# Stepwise substitutions in a nanobody against a KOW domain-containing protein

The target was a KOW domain-containing protein from Mixia osmundae, possibly a single domain of it, and the binder was a 118-residue nanobody. All structures and binding outcomes here are computed predictions, with no experimental measurements behind them.

Target sequence: MGRVAASSSRTQRAAHFGAPSSERRERMAATLSKELRGQHSARSIPIRKDDEVLIVRGKNAGKEGKVIACYRKKYVIHIERIVREKVNGASVPIGIHPSNVVITKLKLDKDRTAILARKAAGKRAKAETMKVD

Starting nanobody: QVQLQESGGGLVQAGGSLRLSCAASGTISSFDYMGWYRQAPGKERELVAGILDDDFTFYADSVKSRFTISRDNAKNTVYLQMNSLKPEDTAVYYCAAKYFSEDRTDYWGQGTQVTVSS

Residues are numbered sequentially along each chain, not by an antibody scheme.

In the starting model, the nanobody's CDR2 lay across a hydrophobic patch, with F58 against target L54 and V56, and F56 against target V56. Framework L47 rested on target A61 and G62, while F100 in CDR3 met target S33, L54 and T104. Along a target helix, binder D53 leaned on K34 and binder D54 formed a salt bridge with R37. D32 in CDR1 sat near the similarly charged target E35.

Each step altered the parent sequence, meaning the best design up to that point.

## 1. F to L at position 58

Binder F58, in CDR2, rested on target L54 and V56. With leucine there, the design ranked far lower and could not be placed reliably on the target. Leucine is hydrophobic too, so the size and flat shape of the ring probably mattered.

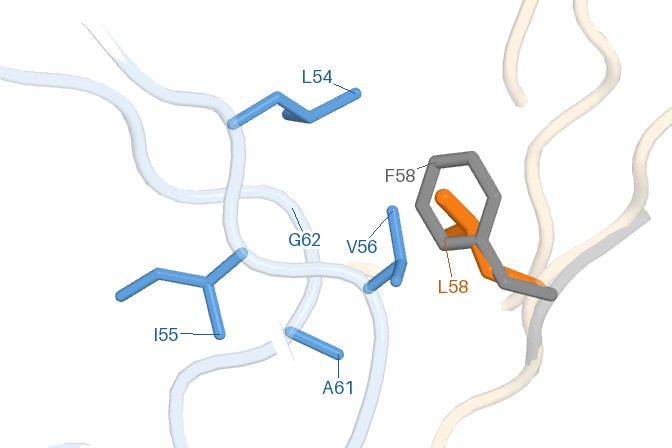
F (gray) to L (orange) at position 58, overlaid on the parent's pose, with target L54, I55, V56, A61 and G62 in blue. Throughout, dashed lines are the polar contacts of just the one model drawn; some don't hold up in repeat predictions, and the text doesn't count them.

## 2. L to P at position 52

Proline replaced L52, a CDR2 residue that only grazed target L54. The substitution was predicted to diminish binding sharply, and no dependable pose emerged. With so little contact to lose, a likelier cause was that proline, which restricts the backbone and lacks an amide hydrogen, distorted CDR2.

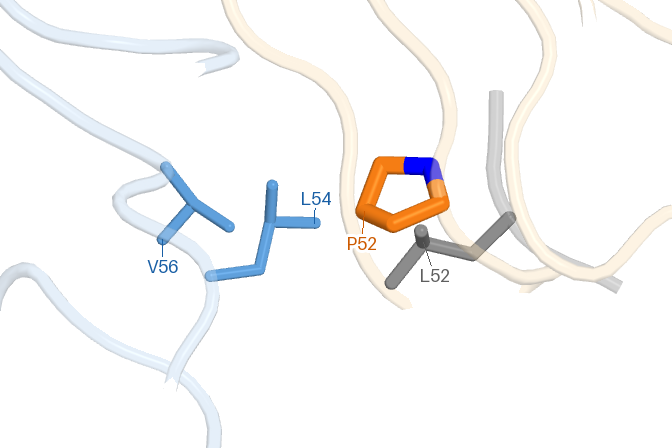
L to P at position 52, with target L54 and V56.

## 3. Y to L at position 59, K to R at 98, Y to H at 99

Binder Y59 in CDR2 brushed target A61. In CDR3, K98 brushed target E64 and Y99 had no lasting contact. The variant was a much poorer predicted binder. Its placement was uncertain, and the faint original contacts explained neither the loss nor which substitution caused it.

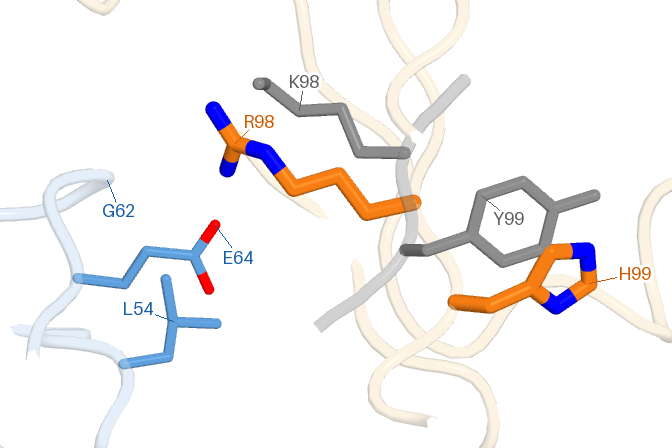
K to R at position 98 and Y to H at 99, with target L54, G62 and E64.

## 4. Y to L at position 33, F to L at 56, Y to F at 99

Binder Y33 in CDR1 skimmed target L54, G62 and E64, binder F56 lay on target V56, and binder Y99 had no regular partner. This design ranked about level with the parent sequence, which was retained.

The new L33 skimmed only target L54, and neither L56 nor F99 held a contact. Elsewhere, binder E102 gained a salt bridge with target K105. Either each substitution was tolerated, or gains and losses cancelled.

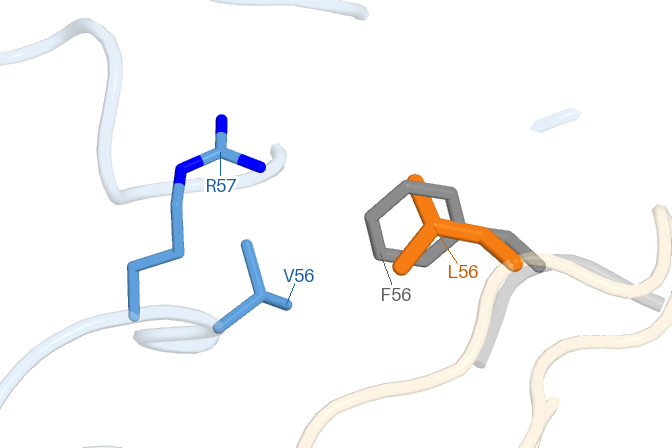
F to L at position 56, with target V56 and R57.

## 5. Y to E at position 33, D to N at 54, F to Y at 100

Binder Y33 lightly touched target L54, G62 and E64, binder D54 paired with target R37, and binder F100 covered target S33, L54 and T104. The combination ranked far lower, with no trustworthy pose. An acid near target E64, the loss of the charge facing R37, or the added hydroxyl at position 100 could each have contributed.

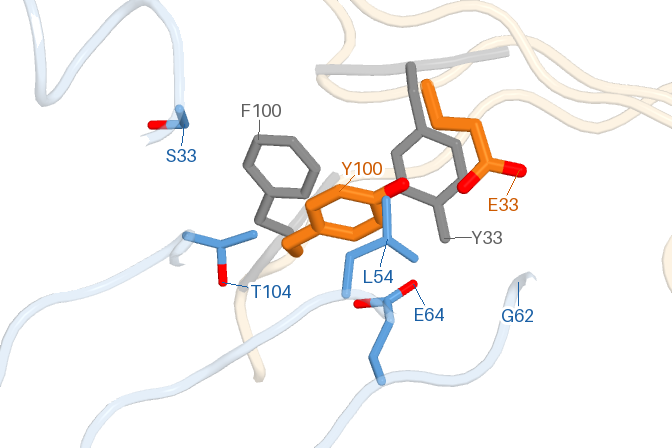
F to Y at position 100 and Y to E at 33, overlaid on the parent's pose, with target S33, L54, G62, E64 and T104.

## 6. Y to D at position 33

This step changed only binder Y33, with its glancing contacts to target L54, G62 and E64. Aspartate made a far poorer predicted binder, and the complex was left unresolved. Leucine had been tolerated in step 4, so the trouble was probably less the missing ring than a negative charge beside the target's acidic E64 and nonpolar L54.

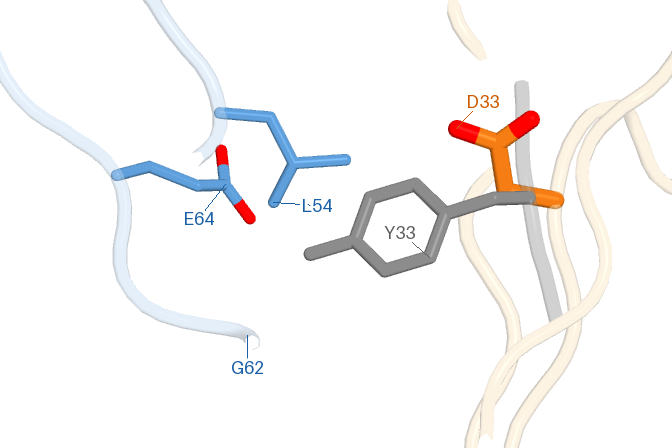
Y to D at position 33, overlaid on the parent's pose, with target L54, G62 and E64.

## 7. Y to W at position 33, F to Y at 100, E to P at 102

Binder Y33 bordered target L54, G62 and E64. In CDR3, F100 sat on target S33, L54 and T104, while E102 had no stable partner. Together the substitutions were predicted to diminish binding greatly, and no reliable pose was found. Added bulk or a stiffened CDR3 may have been responsible. Tyrosine at 100 also featured in step 5, but was not isolated in either step.

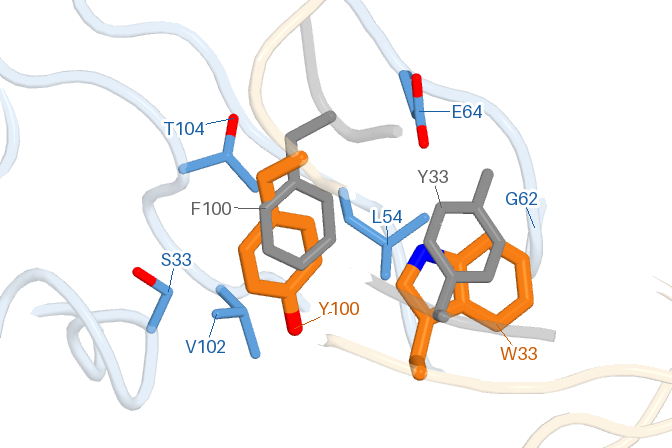
F to Y at position 100 and Y to W at 33, with target S33, L54, G62, E64, V102 and T104.

## 8. S to R at position 101

S101, in the binder's CDR3, made no persistent contact with the target. With arginine there, the design ranked higher and became the parent sequence.

R101 lay against target E35 and formed a salt bridge with it. The long, positive side chain apparently reached an acid on the helix that serine could not. In this model binder K98 also formed a salt bridge with target E64, while binder D106 came close to that same negative charge.

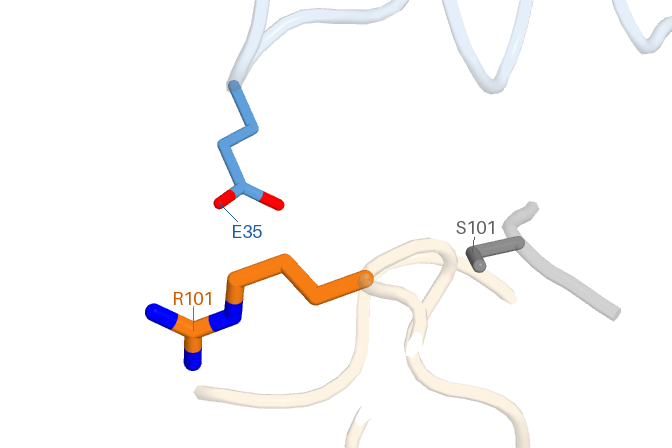
S to R at position 101, with the earlier binder overlaid on the new pose beside target E35.

## 9. F to W at position 56, K to R at 98, F to Q at 100

In the new parent sequence, binder F56 met target V56, binder K98 paired with target E64, and binder F100 rested on target S33 and T104. The variant ranked far lower and had no well-defined pose. Every substitution altered an existing contact, so the loss could not be assigned to any one of them.

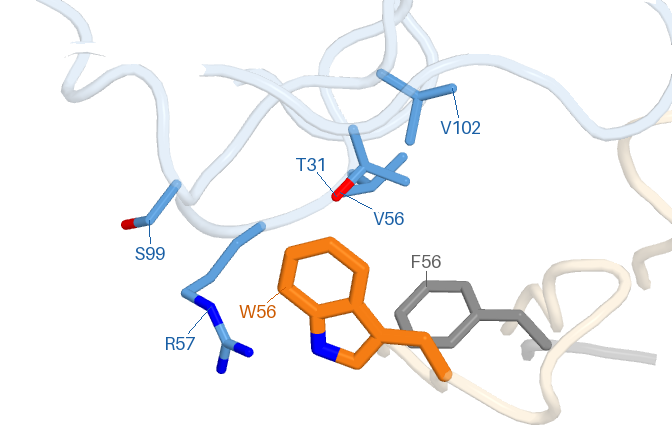
F to W at position 56, with target T31, V56, R57, S99 and V102.

## 10. F to Q at position 56

Glutamine took the place of binder F56, which lay against target V56. The result was a much poorer predicted binder whose position on the target was unclear. A polar amide may suit this nonpolar spot less well than phenylalanine or the leucine of step 4.

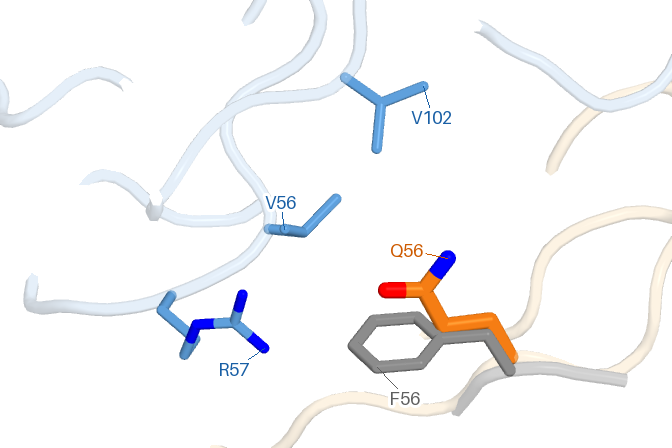
F to Q at position 56, with target V56, R57 and V102.

## 11. F to L at position 58

The substitution from step 1 recurred with R101 present and binder F58 now touching target L54, V56 and A61. It again ranked far lower, without a credible pose. The added salt bridge to target E35 evidently could not make up for the ring.

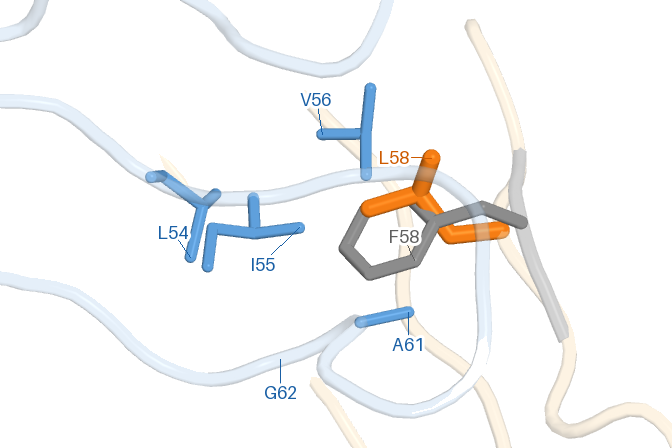
F to L at position 58, overlaid on the parent's pose, with target L54, I55, V56, A61 and G62.

## 12. F to P at position 56

Binder F56, the partner of target V56, was exchanged for proline. This was predicted to diminish binding severely.

P56 kept no steady hold on the target, although binder D53 gained a salt bridge with target K34. Leucine had also lost the contact in step 4 without a net penalty, so the contacts alone did not explain this result. Proline may have strained the CDR2 backbone.

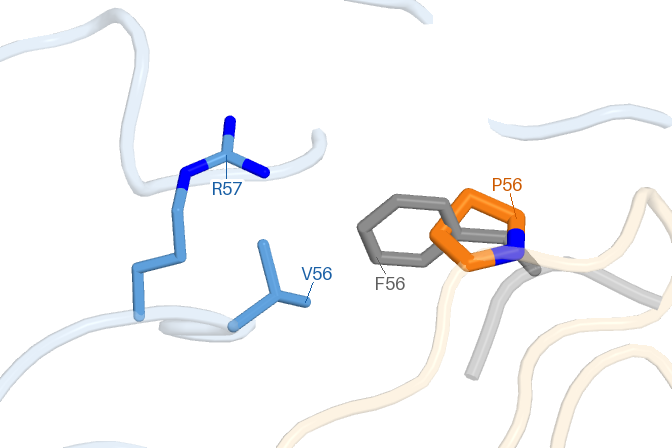
F to P at position 56, with target V56 and R57.

## 13. K to T at position 98

Binder K98 lay along target E64 and formed a salt bridge with it. Threonine gave a far poorer predicted binder with no settled placement. Being short and neutral, it presumably could neither pair with E64 nor offset the nearby negative charge of binder D106.

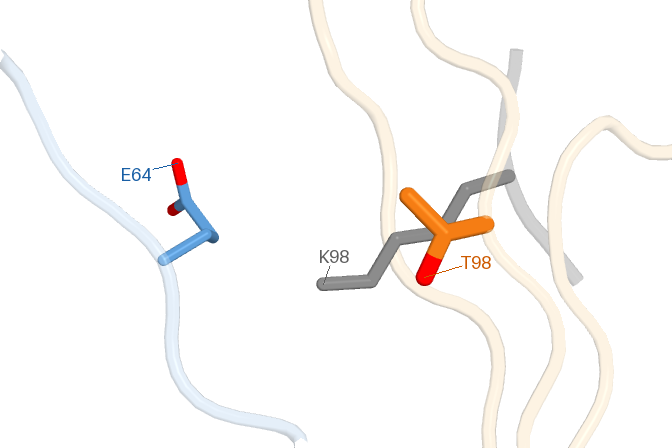
K to T at position 98, with target E64.

## 14. F to M at position 58

Methionine replaced binder F58 over target L54, V56 and A61. The design ranked far lower, and its pose was unreliable. As with leucine, hydrophobicity alone seemed insufficient, perhaps because a flexible chain cannot reproduce a rigid aromatic face.

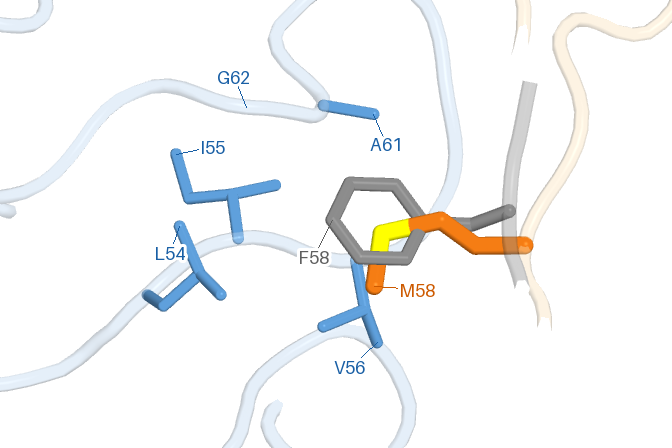
F to M at position 58, with target L54, I55, V56, A61 and G62.

## 15. D to H at position 32, Y to N at 99, T to G at 105

Binder D32 held a negative charge near target E35, while Y99 and T105 in CDR3 had no consistent contacts. The set was predicted to boost binding, and all three substitutions joined R101 in the parent sequence.

H32 nestled against target E35 and hydrogen-bonded to it. N99 and G105 remained without steady partners, but binder E102 gained a backbone hydrogen bond to target K105. Trading repulsion for a hydrogen bond was a plausible reason, though the CDR3 substitutions may have helped by letting the loop adjust, and their shares could not be separated.

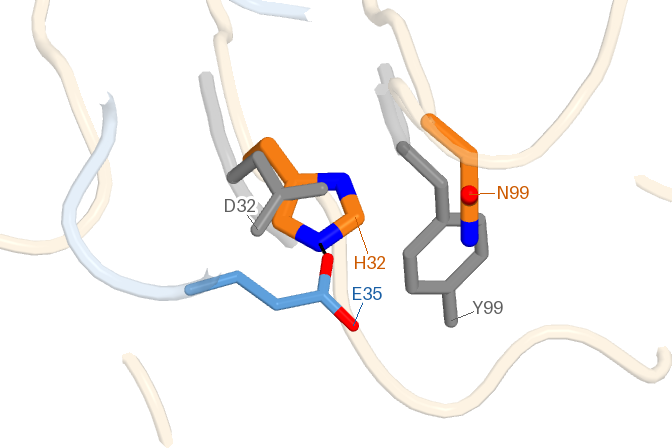
D to H at position 32 and Y to N at 99, with target E35.

## 16. F to Y at position 58

Tyrosine added a hydroxyl to binder F58, which now sat on target V56 and A61. The variant was a much poorer predicted binder and yielded no convincing complex. The ring was preserved, so the hydroxyl probably crowded the site or was buried without a hydrogen-bond partner.

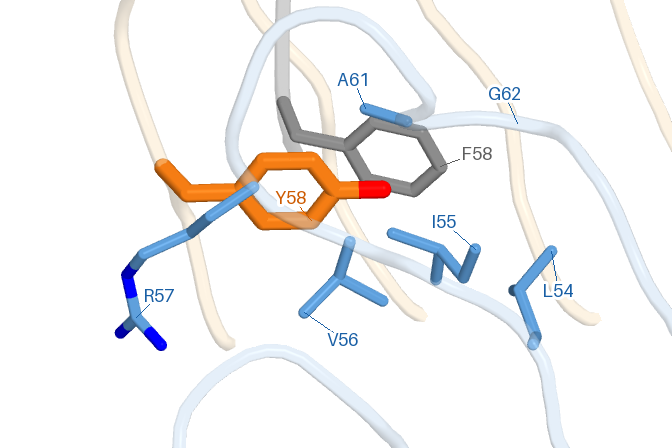
F to Y at position 58, with target L54, I55, V56, R57, A61 and G62.

## 17. F to K at position 100

Binder F100, resting on target S33 and T104, became lysine. This ranked far lower, leaving the binding mode undetermined. Although target E35 was nearby, a flexible, charged chain apparently could not replace the ring's broad packing surface.

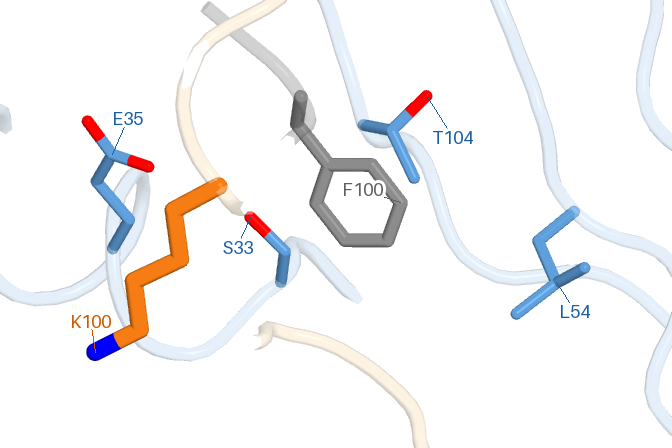
F to K at position 100, with target S33, E35, L54 and T104.

## 18. D to F at position 106

D106, in the binder's CDR3, sat close to the likewise negative target E64. Phenylalanine made a better predicted binder and was kept.

F106 pressed against target E64, and binder framework Y37 gained a contact with target G62. The substitution likely removed a repulsion while supplying a surface for the glutamate's nonpolar stem, though which mattered more was unclear.

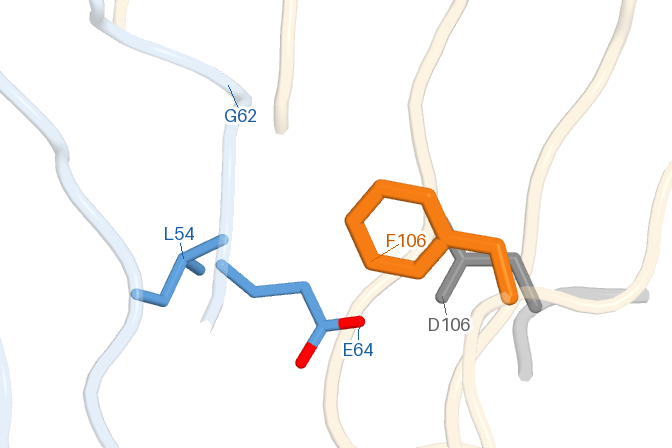
D to F at position 106, with target L54, G62 and E64.

## The final design

The best design came from step 18 and ranked far higher than the start, with a confidently predicted interface. It carried D to H at position 32, Y to N at 99, S to R at 101, T to G at 105 and D to F at 106.

Final nanobody: QVQLQESGGGLVQAGGSLRLSCAASGTISSFHYMGWYRQAPGKERELVAGILDDDFTFYADSVKSRFTISRDNAKNTVYLQMNSLKPEDTAVYYCAAKNFREDRGFYWGQGTQVTVSS

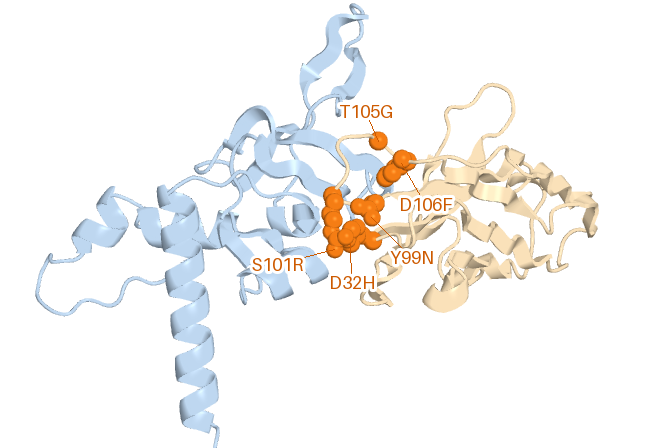
The whole final complex, with the target in pale blue, the binder in pale orange and side chains that differ from the start as orange spheres.

## What the predictions favored against this target

The predictions favored an aromatic core. Binder position 58, finally over target V56, A61 and G62, called for phenylalanine, as leucine, methionine and tyrosine each ranked far lower. F100 was best kept against target S33 and T104, although only lysine was tested there alone. Position 56, facing target V56, favored a sizeable hydrophobic side chain, with leucine tolerated in one combination.

Around that core, the models favored partners for the target's acids: lysine at binder 98 and phenylalanine at 106 for target E64, and arginine at 101, possibly aided by histidine at 32, for target E35. The final model also had binder Y37 and L47 on target G62, binder D53 and D54 on target K34, and salt bridges from binder D54 to target R37 and binder D103 to target K105. None of these supporting positions was tested alone, and D103 also lay near the acidic target E52.

The predictions argued against aspartate near target E64, at binder 33 or 106, and against proline at 52 or 56 in CDR2. They also disfavored giving up the salt bridge at 98 or trading the rings at 56 and 100 for polar or charged side chains.